Designing a nanobody against a bacterial plasmid stabilization protein

An exposed valine sits at the start of a helix in this bacterial plasmid stabilization protein, a hydrophobic side chain flanked by acidic ones. Around it lie a short loop, another helix and a strand. What should a nanobody offer such a surface?

The target sequence: MEQKRFEVIFSPSAQKDLEKLEVDKALQLATDIKIYLETSPFPFGKTRIKKLTNFDPPLYRLRSGVFRIYYRIHPKEVIVLAITHKKNSEKFLKKFR

The starting nanobody, our first lead: QVQLQESGGGLVQAGGSLRLSCAASGSSFSTKVFGWYRQAPGKEREFVAAINVVSITTYADSVKGRFTISRDNAKNTVYLQMNSLKPEDTAVYYCAVLNLVELRWDYWGQGTQVTVSS

The predicted pose of the binder on its target:
């Protein structure tokens, strides 16, 4: 049983992304993201996480089915910045830069 | 604080229809996700239906095809159209707002009684 080391916080923007999904999917996805990232949000040991290059501060991506979850790591917190469908992830990243 | 008030419950024969309303007070109705739950005597409160900010709906299997949730942002009201009612639909019906920060439903109304006679 892994211990929680980070509080996972959904930004207002990420909350708006969730509010547009079918409700059972939104709740399941938000719960899975929280549980998956709260123990270790770093890529090593987790194949679904990638550190994206060319971002300062570092930007991370979690893959969950058709969804891509973008977040940043702070001391004891993970701030989820956006939740996109894989079809829209290139468009999102262009805006983010 | 958001206040929710259900109305439209009553006594109806099996096979009949009722339309429930959930009036919301306060600002930002259009940015909220709403749901309906019901609780029969001696049972846990159970999910019935939900509607998100772009009107995508979710239904419990037991009501799919018979119940329709909708919203009217101009009237700050959520509706539950209940058709083909069965005695097992008898319950107090509650509306609520989804709290994504806490991952739970909040701001419950007082409920409206629906009784379906055989």
């Amino acid at each position: 049983m892994e211990q929680k080391r980070f509080e996972v916080i959904f930004s207002p923007s990420a909350q708006k992304d969730l509010e547009k999904l079918e409700v059972d999917k939104a709740l399941q996805l938000a719960t899975d993201i929280k549980i998956y990232l709260e123990t270790s949000p770093f890529p090593f040991g987790k194949t679904r996480i990638k550190k994206l290059t060319n971002f300062d501060p570092p930007l991370y991506r979690l893959r969950s089915g058709v969804f891509r979850i973008y977040y940043r790591i702070h001391p004891k917190e993970v701030i989820v910045l956006a939740i996109t469908h894989k079809k829209n992830s290139e468009k999102f990243l262009k805006k983010f830069r | 604080q958001v206040q929710l008030q259900e109305s439209g419950g009553g006594l109806v024969q099996a096979g009949g229809s009722l339309r429930l309303s959930c009036a919301a007070s306060g600002s930002s109705f259009s940015t909220k996700v709403f749901g309906w739950y019901r609780q029969a005597p001696g049972k846990e409160r159970e999910f019935v239906a939900a509607i998100n900010v772009v009107s995508i709906t979710t239904y419990a299997d037991s009501v799919k095809g018979r119940f329709t949730i909708s919203r009217d942002n101009a009237k700050n009201t959520v509706y539950l159209q209940m058709n083909s009612l069965k005695p097992e639909d008898t319950a107090v019906y509650y509306c609520a707002v989804l709290n994504l920060v806490e991952l739970r439903w909040d701001y419950w109304g007082q409920g409206t009684q629906v009784t379906v006679s055989s």

That valine is target V23. Residues are numbered sequentially along each chain, not by an antibody scheme. Every structure and outcome here comes from a computer model's assessment of the interface, not from measurement.

What happens with the conservative binder substitutions S28T in CDR1 and D106E in CDR3?

Result: The pair is predicted to be tolerated, and the current lead stays. Neither position has a lasting contact with the target before or after. Elsewhere, binder L100 picks up target A26 and L27, and binder V101 settles against target Q15, with no overall benefit.

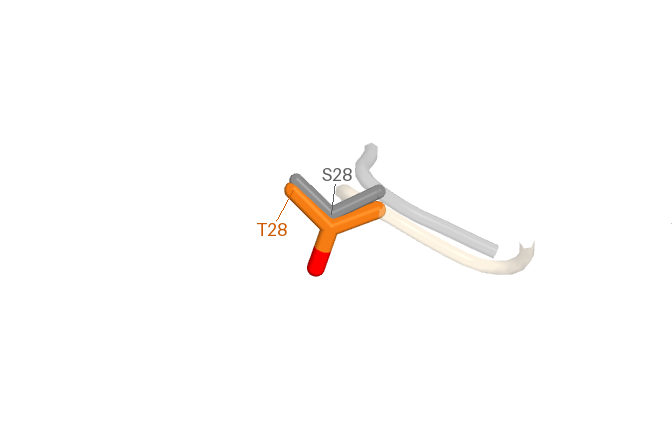
S28T, with the old side chain gray and the new one orange; target residues, blue in the close-ups, are too distant to appear here. Only one of the repeated predictions is pictured each time, with dashes for its possible hydrogen bonds; the text goes by what most predictions agree on, which may be fewer bonds.

Can CDR3 take a polar amide of similar size in place of a leucine, as in L100N?

Result: This mutant is predicted to bind far more weakly. Binder L100 lies against target L18 and E19, and with asparagine the model finds no convincing way to dock the nanobody. The helix surface there probably needs a nonpolar partner.

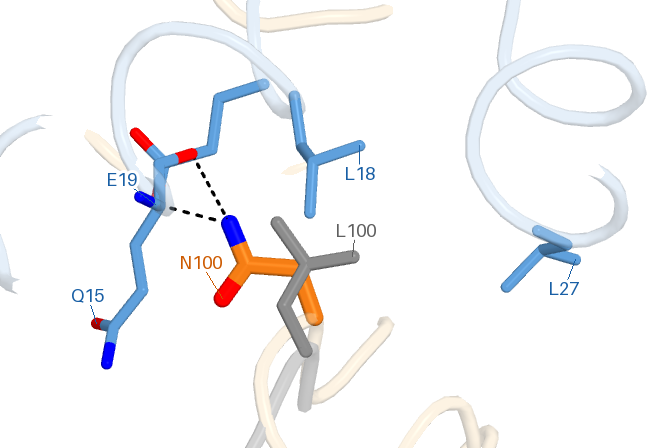
L100N beside target Q15, L18, E19 and L27.

What about a negative charge at the same position, L100D?

Result: The substitution is predicted to be severely damaging, and the binding mode is again uncertain. Aspartate gives up leucine's hydrophobic surface and would sit near the acidic target E19. Since neutral asparagine also fails, repulsion is unlikely to be the whole explanation.

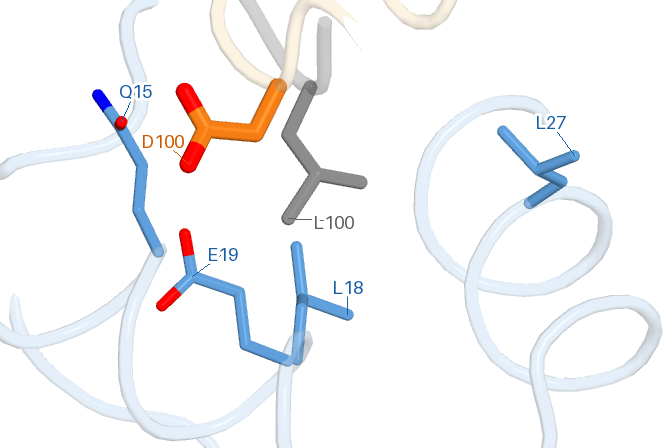
L100D laid onto the lead's pose, with target Q15, L18, E19 and L27.

In CDR2, V53T exchanges a methyl group for a hydroxyl. Does it matter?

Result: Predicted binding is about the same, and valine stays. Binder V53 rests on target E19 and K20, whereas threonine hydrogen-bonds to the E19 backbone. The polar contact seems to make up for the lost packing.

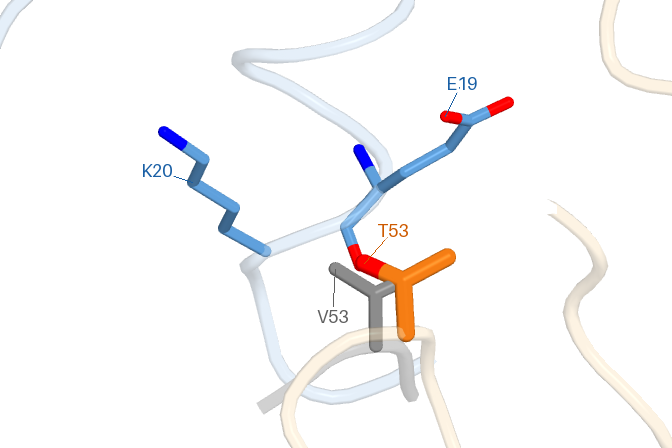
V53T next to target E19 and K20.

How does V33K, which puts a long, positive side chain into CDR1, fare?

Result: By the model, this mutant is far less likely to bind. Binder V33 touches target E19, so a salt bridge might seem within reach, yet no reliable complex emerges. Lysine may be too long, or too costly to bury, where a compact valine fits.

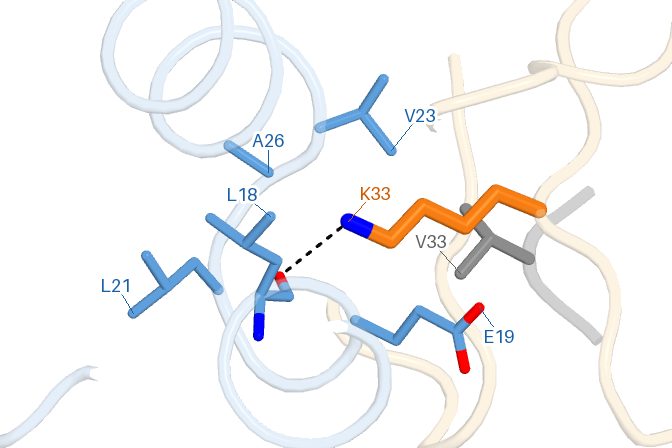
V33K among target L18, E19, L21, V23 and A26.

What does an aromatic ring do in CDR2, with I56F?

Result: The mutant is predicted to bind worse. Isoleucine and phenylalanine both lean on target E22, so the contacts do not explain the drop. A larger hydrophobe may simply be a poor match for this charged loop.

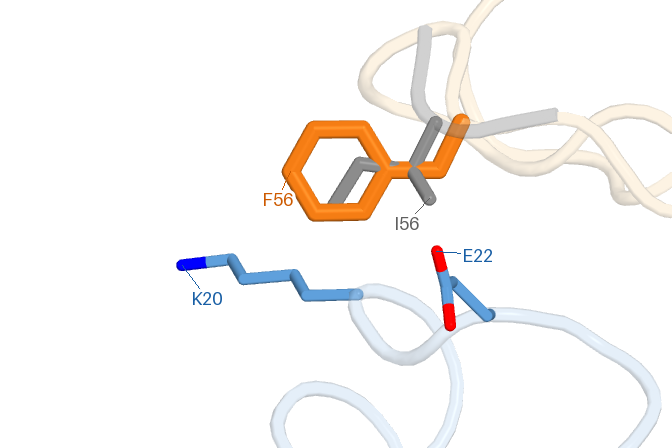
I56F with target K20 and E22.

Suppose neighbouring CDR2 threonines take opposite charges, T57E and T58R. What follows?

Result: Together they are predicted to be damaging. Binder position 57 loses its glancing touch on target E22. Binder R58 forms salt bridges with target E22 and D24, but lacks the hydrogen bond that T58 makes to the target V23 backbone. Exposed salt bridges may be worth less than that bond, although E57 could also contribute.

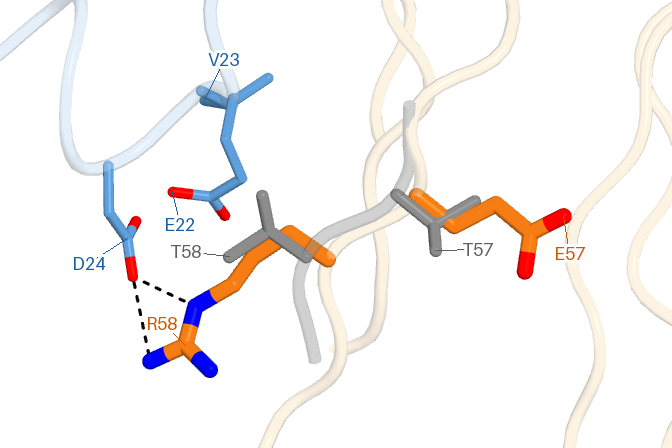
T57E and T58R near target E22, V23 and D24.

Can a hydrophobic side chain replace the CDR2 asparagine, as in N52I?

Result: Far weaker binding is predicted. Binder N52 nestles against target E19 and K20 and hydrogen-bonds to the backbone of K20 and L21. With isoleucine, the nanobody has no dependable placement. The likely reason is that this side chain would cover polar backbone groups without being able to bond to them.

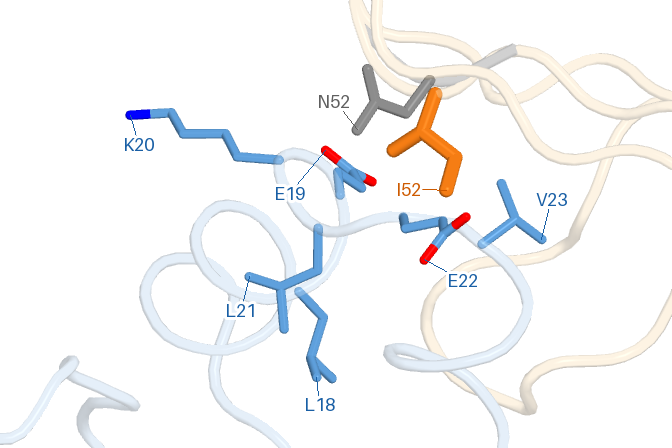
N52I laid onto the lead's pose, with target residues L18 through V23.

L98M trades one hydrophobic CDR3 residue for another. Are they interchangeable?

Result: The methionine mutant is predicted to bind more weakly. It still meets target L27, but binder V33 loses target E19 and binder L100 loses target L18. The longer, unbranched side chain may shift how the rest of the nanobody sits.

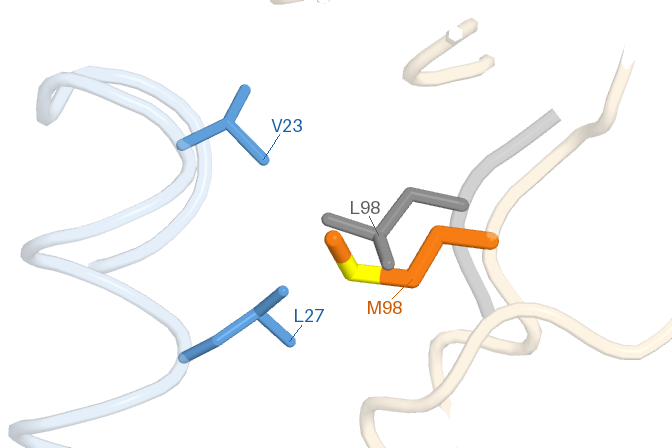
L98M facing target V23 and L27.

What if T58I keeps a branched side chain in CDR2 but removes the hydroxyl?

Result: This substitution is predicted to be damaging. Isoleucine fits against target E22, V23 and D24, but the hydrogen bond to the V23 backbone is gone. With no other substitution involved, this is more direct evidence that the threonine hydroxyl matters.

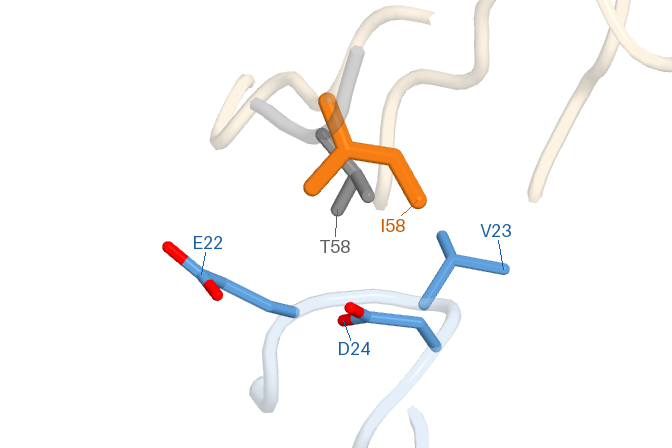
T58I alongside target E22, V23 and D24.

What comes of combining T31R in CDR1 with T58A in CDR2?

Result: The mutant is less likely to bind, by the model. Binder T31 only grazes target E19, while R31 forms a salt bridge with it but also presses against the like-charged target K16. Alanine gives up the contacts of binder T58. Either the repulsion or that loss could be responsible.

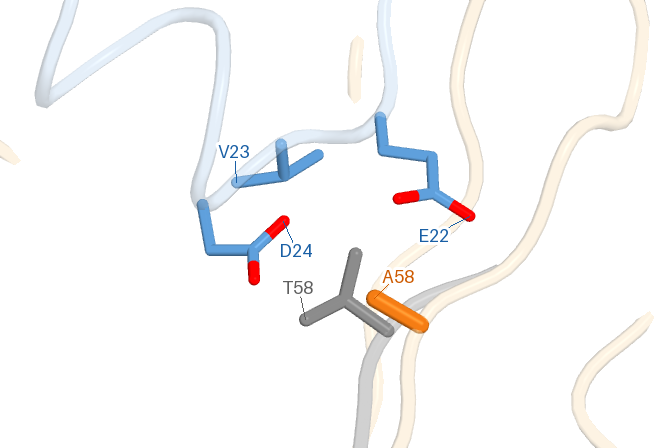
T58A with target E22, V23 and D24.

N52Y adds an aromatic side chain to CDR2 while W105I removes one from CDR3. How does that balance out?

Result: The pair is predicted to bind far worse, with no well-defined complex. In the current lead, N52 bonds to the target backbone and W105 covers target V23. The earlier N52I result casts suspicion on the bulky tyrosine, but this mutant cannot separate the two substitutions.

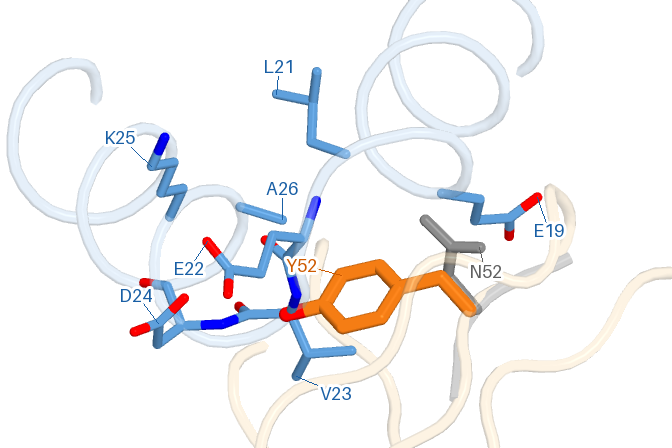
N52Y laid onto the lead's pose, with target E19 and L21 through A26.

What about two added positive charges, I56K in CDR2 and V101R in CDR3?

Result: This mutant is predicted to bind more tightly and becomes the current lead. The contacts hardly explain why: binder K56 lies against target E22 as isoleucine does, and binder R101, like valine, only brushes target Q15. General attraction to the acidic target E19, E22 and D24 is plausible, but neither substitution can be credited alone.

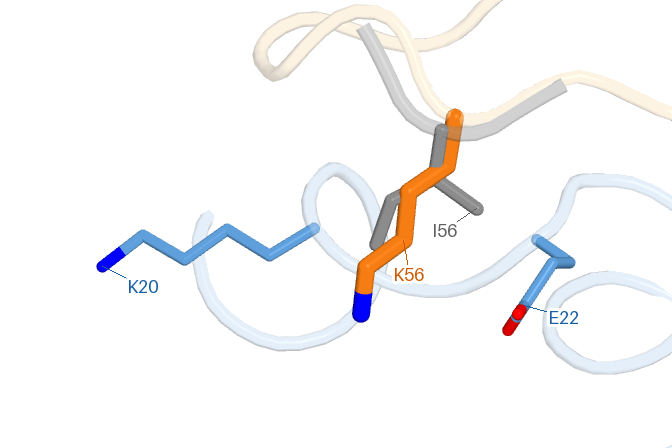
I56K beside target K20 and E22.

On this new lead, what do V33T in CDR1 and N52E in CDR2 do?

Result: They are predicted to be highly damaging, leaving no trustworthy docking arrangement. Binder V33 contacts target E19, and binder N52 now hydrogen-bonds to the backbone of target E19, K20 and L21. A charged glutamate cannot donate hydrogen bonds to backbone carbonyls, which may explain the loss, though T33 could share the blame.

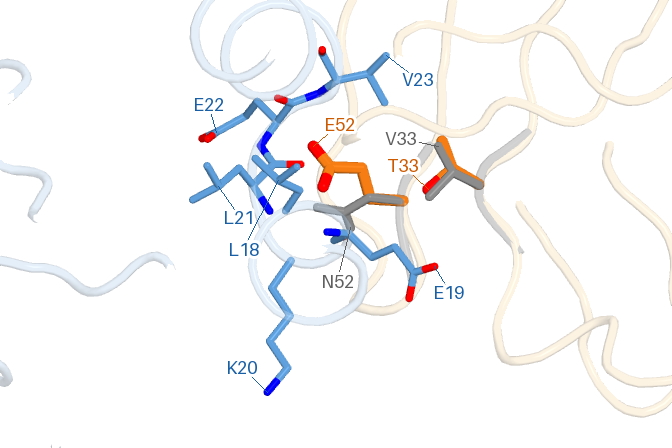
V33T and N52E laid onto the lead's pose, with target residues L18 through V23.

R101A and E102Y remove adjacent charges from CDR3. Which way does the prediction move?

Result: The pair is predicted to be advantageous, and both substitutions join K56 in the current lead. Where R101 only skims target Q15, A101 makes a backbone-to-backbone hydrogen bond with target F10. Binder E102 has no stable partner, but Y102 lies on target E7 and I9 and has a backbone hydrogen bond to K34.

Nearby, binder L103 gains target F10 and L18 as binder L100 releases L18, and in CDR2, V54 regains target K20. The benefit probably comes from extending the interface onto the target's strand, though each substitution's share is unknown.

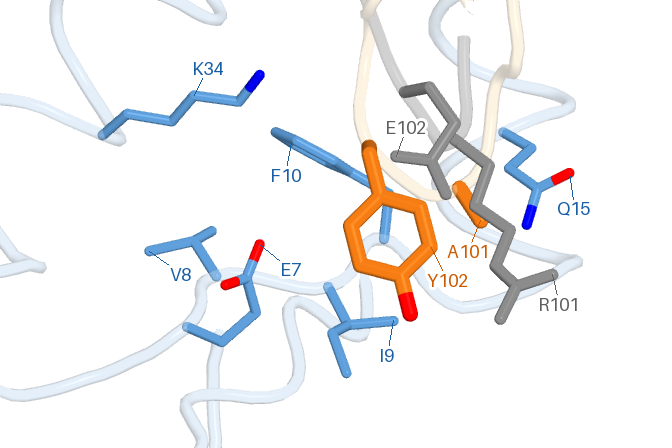
R101A and E102Y with target E7 through F10, Q15 and K34.

Now take V53T in CDR2 with A101V in CDR3. What would you expect?

Result: The mutant is predicted to bind much more weakly. Binder V101 keeps the backbone bond to target F10, but T53 scarcely reaches target E19. CDR2 rearranges: N52 loses its bond to the target K20 backbone, V54 leaves K20, and K56 leaves E22. In exchange, K56 bonds to the K20 backbone, and N52 and T58 touch target V23.

Threonine 53 is tolerated in the starting design and valine 101 is original to it, so their effects appear to depend on the surrounding sequence.

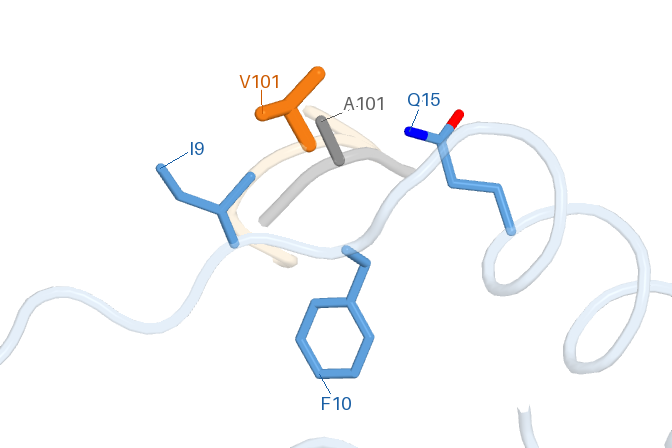
A101V near target I9, F10 and Q15.

What happens when W105N replaces a large CDR3 aromatic with a small amide?

Result: It is predicted to bind better and becomes the current lead. Binder W105 covers target V23 and L27, whereas asparagine makes no persistent contact. Binder L100 moves from target Q15 to A26 and L27, and binder V53 gains a backbone-to-backbone bond with target E19. Meanwhile, binder L98 leaves L27 and binder A101 loses its bond to target F10. Removing bulk may let the other residues seat more favorably.

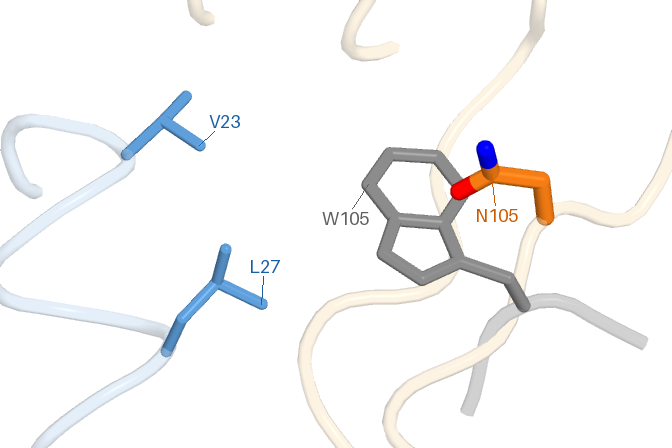
W105N with target V23 and L27.

Does trimming a methyl group from CDR2 with T57S make a difference?

Result: It is predicted to be tolerated, with no gain, so threonine stays. Binder T57 has only a marginal contact with target E22 and serine has none that lasts, suggesting that this side chain contributes little.

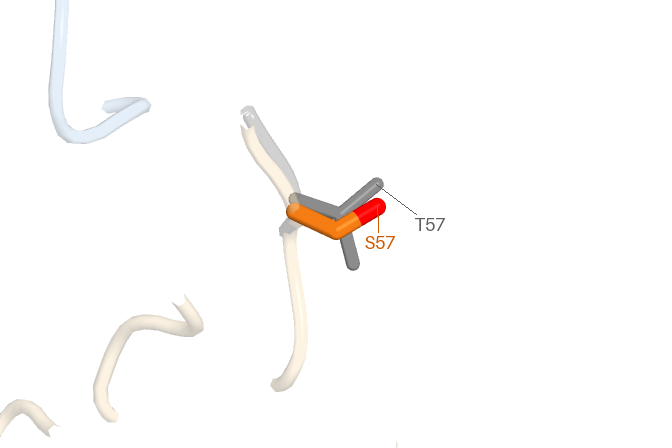
T57S, with no target residue near enough to draw.

And how does T58I in CDR2 behave alongside L103M in CDR3?

Result: By the model, binding is far less likely. Binder I58 touches target V23 and D24 but forfeits threonine's hydrogen bonds to the V23 backbone and to D24. Binder M103 keeps target L27 and T31 but loses A30, and the backbone bond between binder V53 and target E19 disappears. T58I is damaging alone in the starting design, so it probably contributes, and methionine may add to the cost.

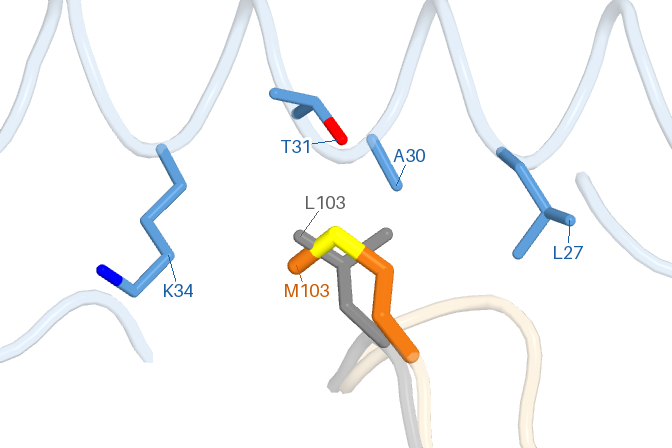
L103M among target L27, A30, T31 and K34.

The best design overall carries I56K, V101A, E102Y and W105N. It is predicted to bind far better than the starting nanobody, with a confidently modelled interface.

Its sequence: QVQLQESGGGLVQAGGSLRLSCAASGSSFSTKVFGWYRQAPGKEREFVAAINVVSKTTYADSVKGRFTISRDNAKNTVYLQMNSLKPEDTAVYYCAVLNLAYLRNDYWGQGTQVTVSS

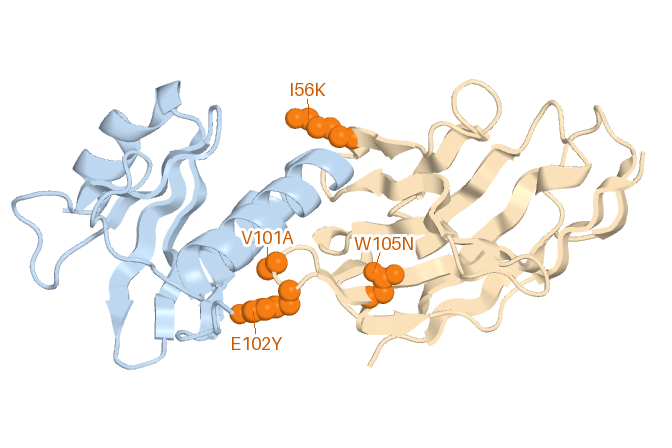
The final complex, with the target pale blue, the binder pale orange and the side chains that differ from the start as orange spheres.

So what does this target want from a binder? Along target E19 to D24, the predictions favor short polar side chains that hydrogen-bond to the backbone, namely binder N52 and T58. Compact nonpolar residues surround them, with binder V33, V53 and V54 against target E19 or K20, and binder A50 against target V23. Lysine at binder position 56 appears to suit target E22, although it is tested only in a pair.

Across the target's helices, the predictions favor leucines: binder L100 on L18, E19, A26 and L27, and binder L103 on L27, A30 and T31. At the strand bearing target I9 and F10, they favor the small and aromatic pair A101 and Y102. Asparagine is preferred to tryptophan at binder position 105, and leucine to methionine at 98.

The predictions argue against asparagine or aspartate at binder position 100, lysine at 33, phenylalanine at 56, and giving up the hydrogen bonds of N52 or T58, even in exchange for extra packing or new salt bridges.